# Fitting a nanobody to a DUF7226 protein

How does a binder hold a surface that is partly greasy, partly charged and partly bare backbone? That was the problem posed by a DUF7226 domain-containing protein from Nostocales, where two helical stretches and a short loop offered leucines and isoleucines, a glycine and some acidic side chains. Better and worse here rest on scores for predicted interfaces, so every structure and outcome was computed, never measured.

The target sequence: MFFCLFPLFQQTLNTKEINFKLSDESTDFLKKRHKIKILYFIRKILQCQVFYKTFESTLSNGEIPDKNEIIKIILSCNSKLNHKTADRRSSTVRRWIAWILSMISDE

The starting nanobody: QVQLVESGGGSVQAGGSLRLSCAASGSISKYFRIGWYRQAPGKQRELVAAIIIRVLTRYADFVKGRFTISRDNAKNTVYLQMNSLKPEDTAVYYCKASRYSRYRGYEEIIYWGQGTQVTVSS

Predicted structure:
Amino acid sequence: MFFCLFPLFQQTLNTKEINFKLSDESTDFLKKRHKIKILYFIRKILQCQVFYKTFESTLSNGEIPDKNEIIKIILSCNSKLNHKTADRRSSTVRRWIAWILSMISDE
Amino acid sequence: QVQLVESGGGSVQAGGSLRLSCAASGSISKYFRIGWYRQAPGKQRELVAAIIIRVLTRYADFVKGRFTISRDNAKNTVYLQMNSLKPEDTAVYYCKASRYSRYRGYEEIIYWGQGTQVTVSS
Repeated sequence: MFFCLFPLFQQTLNTKEINFKLSDESTDFLKKRHKIKILYFIRKILQCQVFYKTFESTLSNGEIPDKNEIIKIILSCNSKLNHKTADRRSSTVRRWIAWILSMISDE
Repeated sequence: QVQLVESGGGSVQAGGSLRLSCAASGSISKYFRIGWYRQAPGKQRELVAAIIIRVLTRYADFVKGRFTISRDNAKNTVYLQMNSLKPEDTAVYYCKASRYSRYRGYEEIIYWGQGTQVTVSS
């Protein structure tokens, strides 16, 4: 399920080392560039249909879908998965959606 | 942590109006969802109105255009303007704010106010 995200995970890890002391104006500039990178990363995550459909449902209903609804989304995108695997992956999907919401809700 | 304090409740005749306020002790812009729930005696707590991701509004079907949710970021306050009130709107109204943790659990963190009573008489 997460192979489409693996290059994005590496990019995020590689930027972890950019944290250093700066002036307030330099800090504002770096925060803006960091925010753009986060939004690009989120946009890439949402190119995967499972995440896109779950995120769309979240915004439409004002809450993240329950586990059973996420399982339905997973199976609709990959009908070859058995229910046990889809069940296990549903919590990971929820965590990624929650992370996206935390990033776009806060600065 | 944020504290939520509701005000503006009270008694009003059917057809009247009330304006509820939810004052937060900190910035409200970081919450995924902030809004109003209500609970009548013997019933489950239900959504009334919410602001989602700072810009989207969601209303329960029973609102039918009678209520309007809004916010004032400078005052860290969310409002519920309640017009054309009916006896069925009698309930305790609660402010709720929720956000998602950025850390390992990515858990939903929920804050509730203490509630304010709204009573609508015939």

Numbering runs sequentially along each chain, without an antibody scheme. At the start, the binder's CDR1 placed F32 against target T58, G62 and L101, while R33 formed a salt bridge with target E63. CDR2 reached target L59, I104 and S105, and CDR3 lay along the helix bearing A98 and L101.

A script made each candidate by changing the incumbent, the best design so far. All changes were to the binder.

## F32→S, R33→Q and Y100→S

This candidate was inferior by the score to the starting design. It yielded no reliable pose, so its new contacts were unknown. It had given up two aromatic rings that packed on target L101, along with the charge that paired with E63, and any of those losses could have mattered.

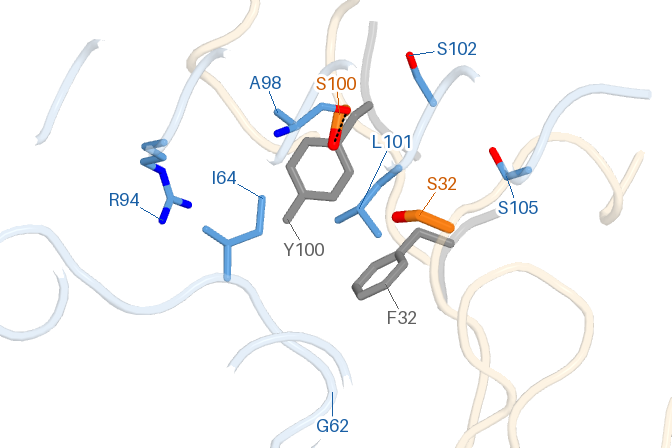
Y100→S and F32→S near target G62, A98 and L101, with old side chains gray, new ones orange and target residues blue. Here and below, any dashes link polar atoms that lie close in one sampled model; the discussion ignores those that don't recur across predictions.

## Y31→E, F32→Y and Y106→L

The score judged this combination inferior, and the model could not place it with confidence. Binder Y31 had only grazed target S105, but F32 and Y106 had been packing residues, the latter against target R95 and W99. With no trustworthy pose, the cause remained open.

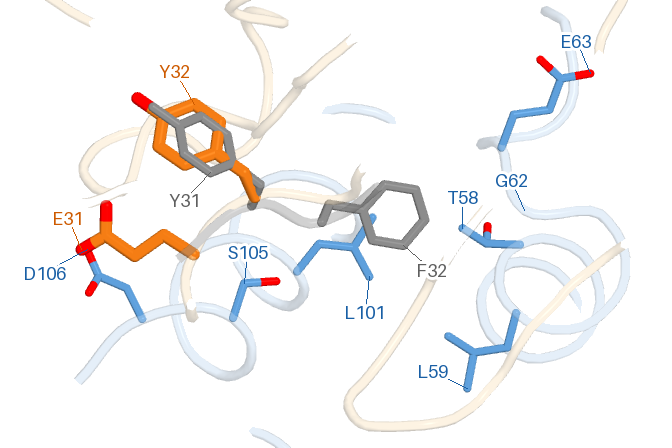
F32→Y and Y31→E laid onto the earlier pose, near target T58, G62 and L101.

## I52→G, S101→D and Y106→N

These changes produced an inferior score. The binder lost the side chain that had rested on target G62 and the ring on R95 and W99, and acquired an acid where it had brushed target S102. Again no dependable pose emerged to explain the result.

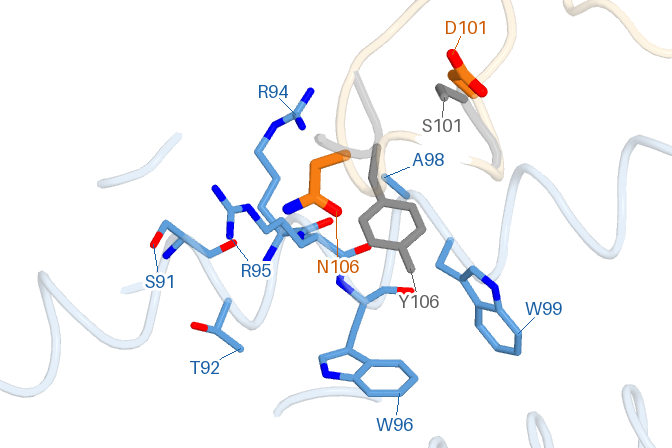
Y106→N and S101→D laid onto the earlier pose, near target R95, A98 and W99.

## Y31→R, S101→T and R102→Q

By the score this candidate was inferior, and its placement was uncertain. Binder Y31 and S101 had been marginal contacts, whereas R102 had packed on target M103 and paired with D106. Neutral glutamine cannot form that salt bridge, a possible but untested explanation.

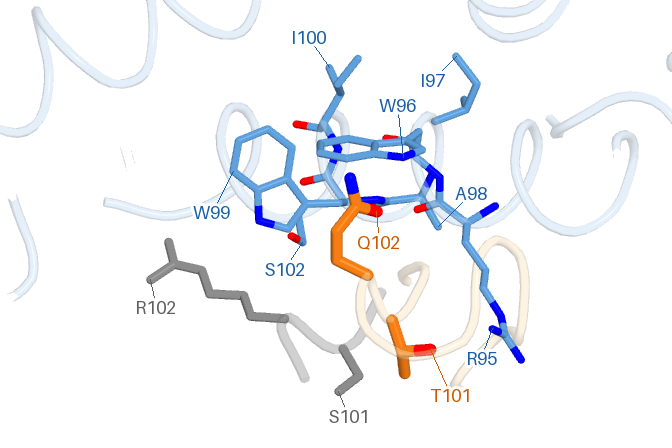
R102→Q and S101→T laid onto the earlier pose, near target W99 and S102.

## I52→V, I53→L and Y100→V

This trio was superior by the score and became the incumbent. The pose shifted. In CDR2, V52 packed on target L59 instead of G62, and L53 covered L59 and I104 instead of I104 and S105. In CDR3, V100 kept the tyrosine's contacts with target A98 and L101, exchanging I64 for S102.

Binder R33 moved its backbone hydrogen bonding from target G62 to L59 and S60, while R54 let go of S105. Aliphatic side chains gathering around a target leucine made chemical sense, although no single change could claim the gain.

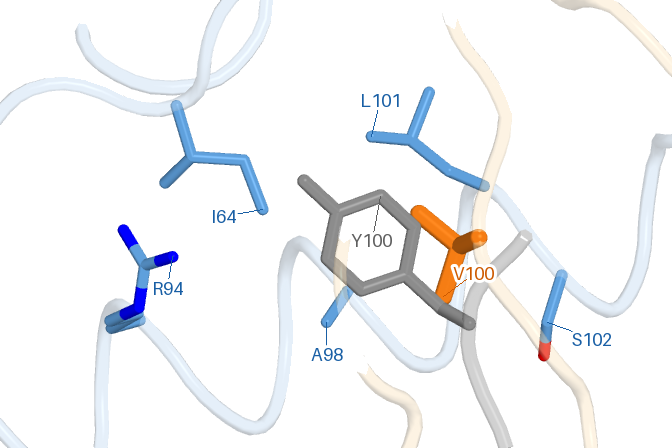
Y100→V beside target I64, A98, L101 and S102.

## R33→S

Alone, this change proved superior by the score and was carried forward. The arginine had stretched across the target loop, bonding to the backbone of L59 and S60 and packing on N61 and G62. Serine packed on G62 and hydrogen-bonded to its backbone. Glycine leaves the main chain exposed, so a short polar residue plausibly suited it.

Elsewhere, binder R54 gained bonds to target S105 and E107, while F32 lost contact with T58 and G62, and K96 lost a hydrogen bond to N61.

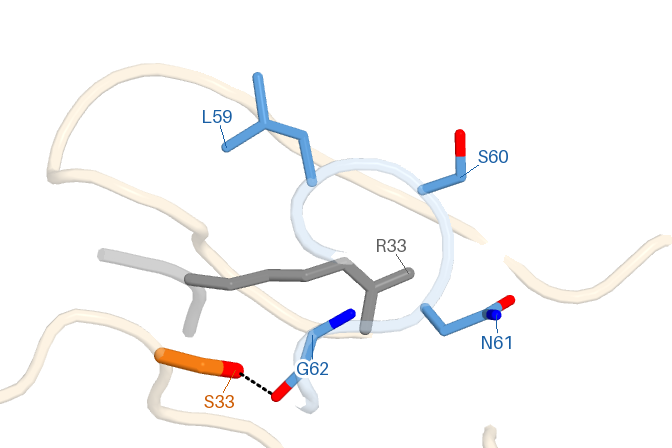
R33→S beside target L59, S60, N61 and G62.

## S29→T

The candidate was about level by the score, and the incumbent stayed. Both serine and threonine at this CDR1 position merely skimmed target S105, so the extra methyl group apparently had little to do. Binder R54 lost its salt bridge with target E107 at no evident cost.

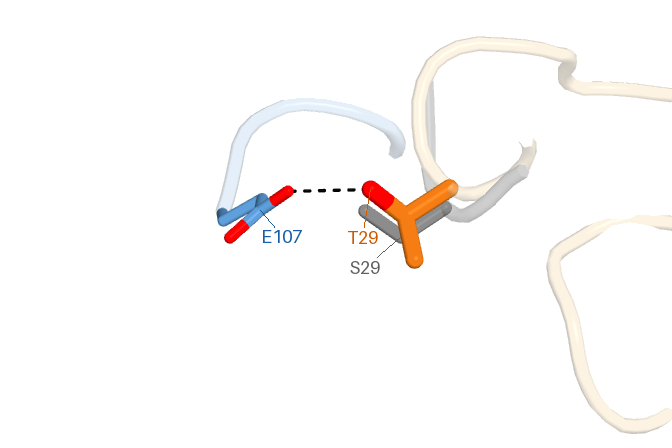
S29→T with target E107.

## V55→T, S98→Y and I110→H

A superior score made this the new incumbent. Position 55 had no steady target contact before or after, but both CDR3 changes turned faint contacts into definite ones. Binder Y98 packed on target E63 and hydrogen-bonded to the backbone of I64, and H110 hydrogen-bonded to E63.

The pose shifted, bringing binder F32 onto target T58, L59 and G62, while R54 lost its bonds to S105 and E107, and R102 its bridge to D106. A fuller grip on the loop may have outweighed those losses.

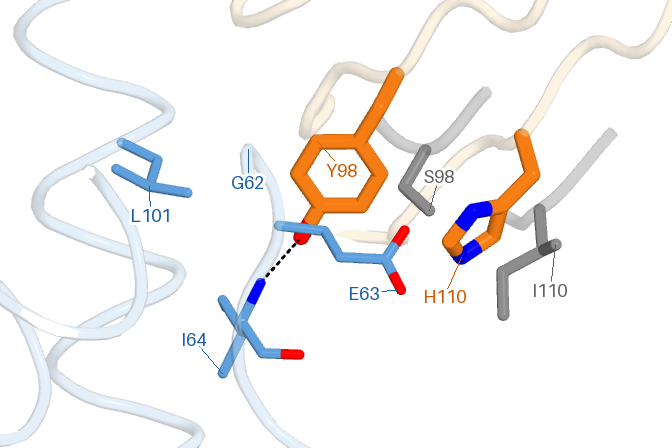
S98→Y and I110→H beside target G62, E63 and I64.

## V100→A, S101→G and Y106→G

Together these CDR3 changes were inferior by the score. Binder A100 reached only target L101, where valine had also covered A98 and S102. Neither glycine kept a steady contact, so Y106's packing on target A98, W99 and S102 vanished. Binder R102 regained D106 but lost its hydrogen bond to S102. Thinner packing and a floppier loop were both plausible causes.

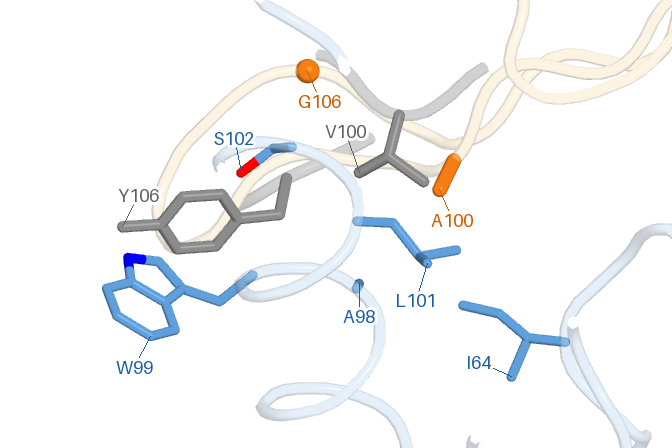
V100→A and Y106→G near target A98, W99, L101 and S102.

## K30→S, L56→K and V100→M

The score ranked this candidate inferior to the incumbent. Binder positions 30 and 56 made only glancing contacts, and M100 touched the same target residues as valine, A98, L101 and S102. Binder R102 gained the D106 salt bridge but came away from target S102. The longer methionine may have disturbed its neighbors, though the contacts did not settle this.

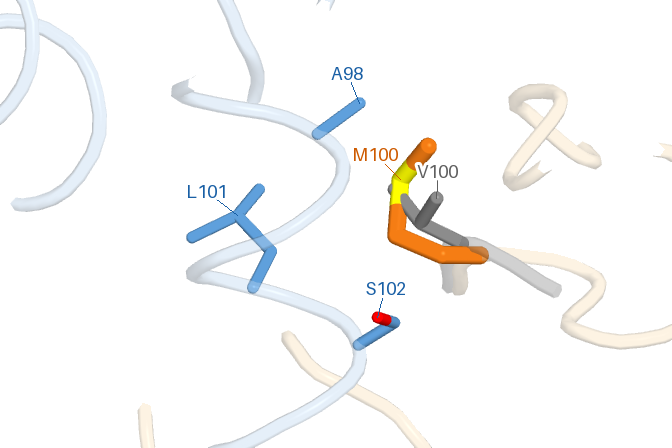
V100→M against target A98, L101 and S102.

## S33→L, K96→I and S101→L

This candidate was far inferior by the score, with no credible pose. Three polar binder residues had become hydrophobic. S33 had hydrogen-bonded to target G62 and K96 had formed a salt bridge with E63, while S101 had hardly participated. Greasy side chains facing a polar loop were a likely difficulty.

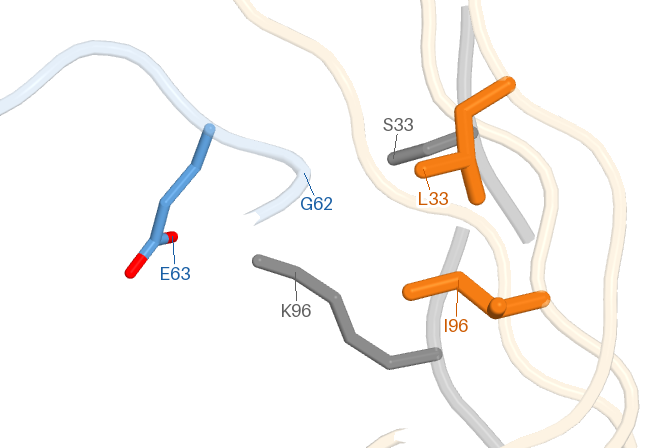
S33→L and K96→I near target G62 and E63.

## S33→G

The score was essentially unchanged, so serine was retained. Glycine lost the hydrogen bond and only brushed target G62, while binder V52 picked up packing there. This suggested that the earlier gain from R33→S owed more to removing bulk than to serine's hydrogen bond.

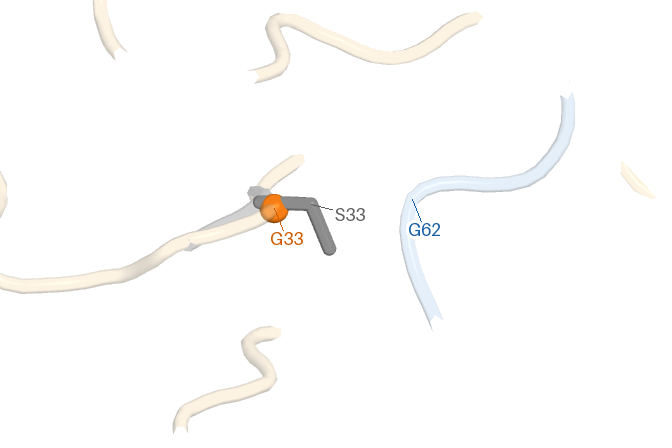
S33→G beside target G62, with the old binder laid onto the new pose.

## R54→F, K96→M and R102→P

Here the result was inferior by the score. Binder F54 packed on target I104 and S105 in place of a salt bridge with D106. M96 lost the pairing with E63, and P102 kept just a trace of arginine's contact with target S102. Removing three positive charges opposite an acidic surface probably cost more than the new packing returned.

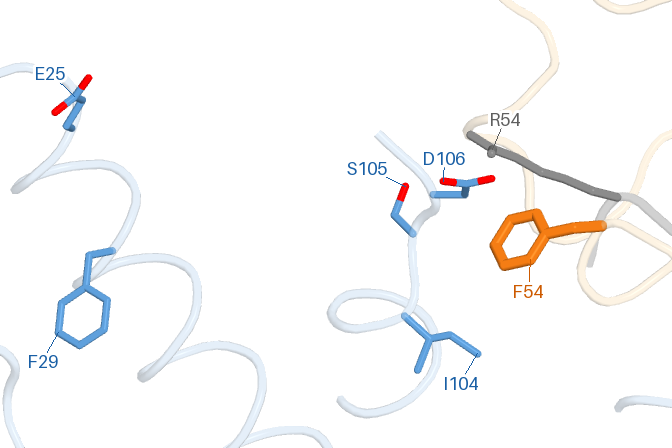
R54→F near target I104, S105 and D106.

## F32→R, L53→F and R58→K

By the score, this set was far inferior. The pose shifted as binder R32 abandoned phenylalanine's packing on target T58, L59, G62 and L101, instead bonding to the L101 backbone and lying on S105. F53 covered L59, G62 and L101 but left I104. Binder K58 bonded to target N61 in place of the L59 backbone, and S33 and R102 lost hydrogen bonds. Putting a charge in a largely nonpolar patch was one reasonable suspect.

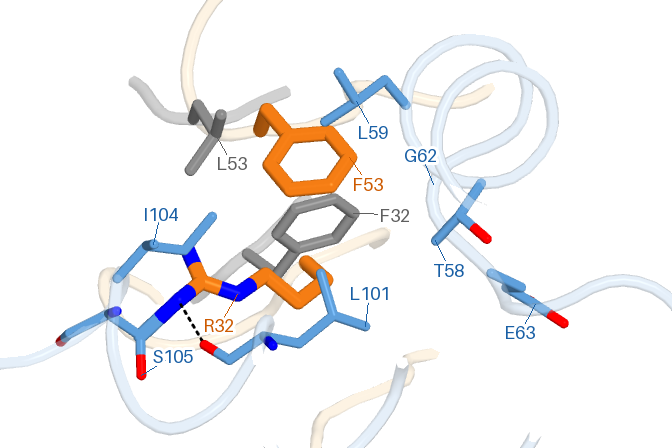
F32→R and L53→F near target L59, G62, L101 and I104.

## L56→W

This change left the score about where it was and was not kept. Binder L56 had no steady contact in the incumbent, and tryptophan reached target L59. Since V52, L53 and F32 already packed on that leucine, further coverage may have added little.

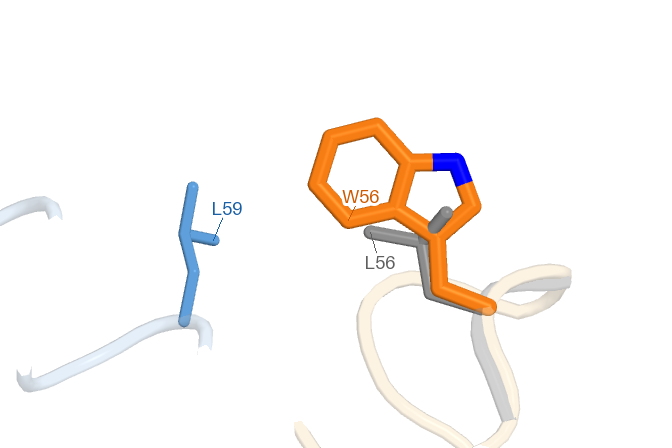
L56→W beside target L59, with the old binder laid onto the new pose.

## Y31→F, T57→L and Y106→S

The candidate came out superior by the score and replaced the incumbent. Binder positions 31 and 57 had no steady target contact in either form. S106 kept the packing on target A98 but gave up W99 and S102. The contacts did not explain the gain, although they showed that a ring at binder position 106 was dispensable in this setting.

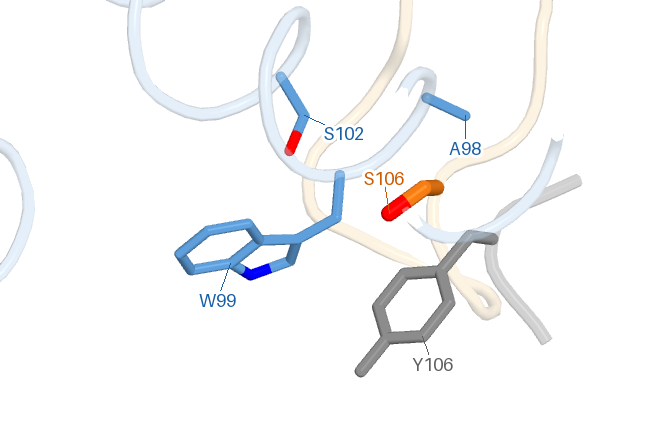
Y106→S near target A98, W99 and S102.

## S33→Y, K96→T and E108→T

A far inferior score followed these changes, and the pose could not be trusted. The binder had acquired a large ring where serine fitted against target G62. It had also lost the charges for two salt bridges, K96 with target E63 and E108 with target R94. Either crowding or lost charge pairing could have been responsible.

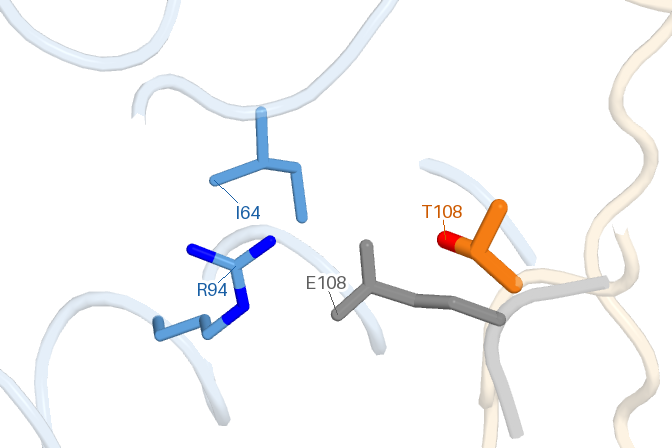
E108→T laid onto the earlier pose, near target I64 and R94.

## V100→Q, S101→N and R102→M

These CDR3 changes were far inferior by the score. Binder Q100 kept target A98 and L101 but lost S102, and N101 made no steady contact. In the incumbent, R102 hydrogen-bonded to the backbone of target S102, packed on M103 and paired with D106, whereas methionine only grazed S102 and D106. Binder S106 also left A98. The loop seemed to have loosened along the helix.

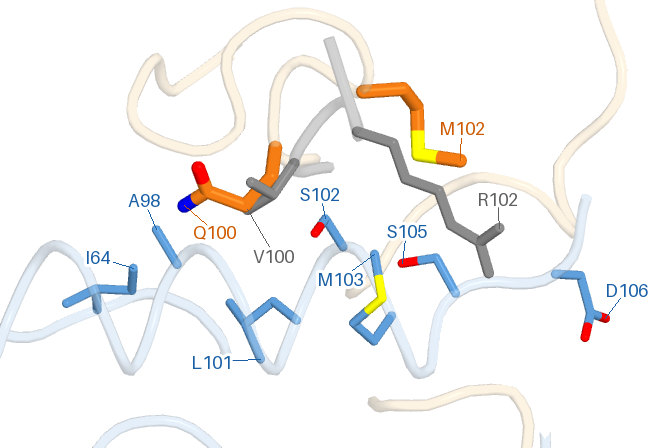
R102→M and V100→Q near target A98, L101, S102, M103 and D106.

## F32→Y, S33→L and L53→Y

The score placed this candidate far below the incumbent, a sharply inferior result. Binder Y32 kept most of phenylalanine's contacts but lost target T58. L33 packed on G62 without a hydrogen bond, and Y53 held I104 but lost L59. All three side chains had grown, which may have spoiled a close fit.

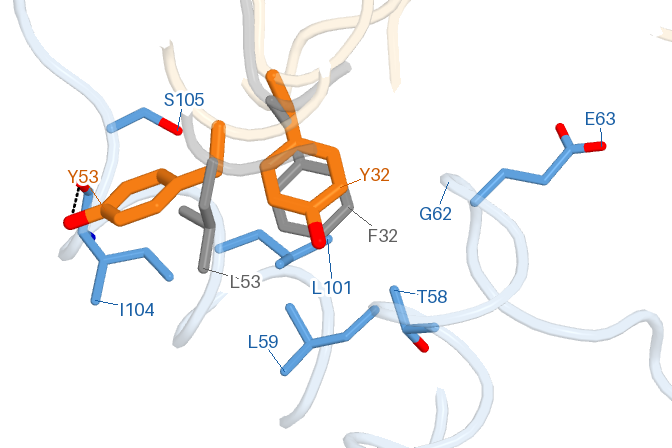
F32→Y and L53→Y near target T58, L59, G62 and I104.

## What this target wants from a binder

The best design overall was the incumbent established by Y31→F, T57→L and Y106→S. It also carried R33→S, I52→V, I53→L, V55→T, S98→Y, Y100→V and I110→H. It was far superior to the start by the score, with a confidently predicted interface.

Its sequence: QVQLVESGGGSVQAGGSLRLSCAASGSISKFFSIGWYRQAPGKQRELVAAIVLRTLLRYADFVKGRFTISRDNAKNTVYLQMNSLKPEDTAVYYCKAYRVSRYRGSEEIHYWGQGTQVTVSS

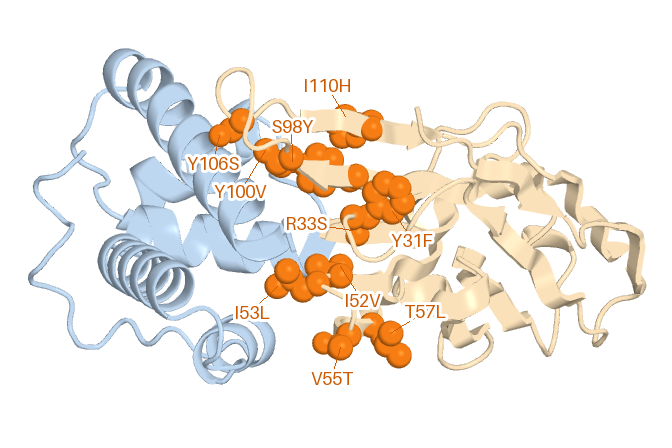
The final complex, target pale blue and binder pale orange, with side chains that differ from the start as orange spheres.

The predictions favored a compact nonpolar core: binder F32, V52 and L53 around target L59, extending to G62, L101 and I104, with V100 on target A98, L101 and S102. Beside G62 they favored a small residue at binder position 33. Single changes supported this directly, since serine was superior to arginine and glycine about matched serine.

Around that core they favored complementary charges, with binder K96 on target E63, R102 on D106 and E108 on R94. Binder Y98 added packing on E63, R58 on S60, and S106 on A98. Changes at the fringe, at binder positions 29 and 56, made little difference on their own.

The predictions argued against bulk at binder position 33, a polar or charged replacement for F32, an aromatic ring at 53, and removing the charge at 96 or 102. At position 100, candidates bearing serine, alanine, methionine or glutamine were all inferior. Most of these warnings came from grouped changes, so they apply most firmly to the combinations tried. Overall, the modelled site favored closely fitted hydrophobic side chains, room beside its glycine, and partners for the charges at its rim.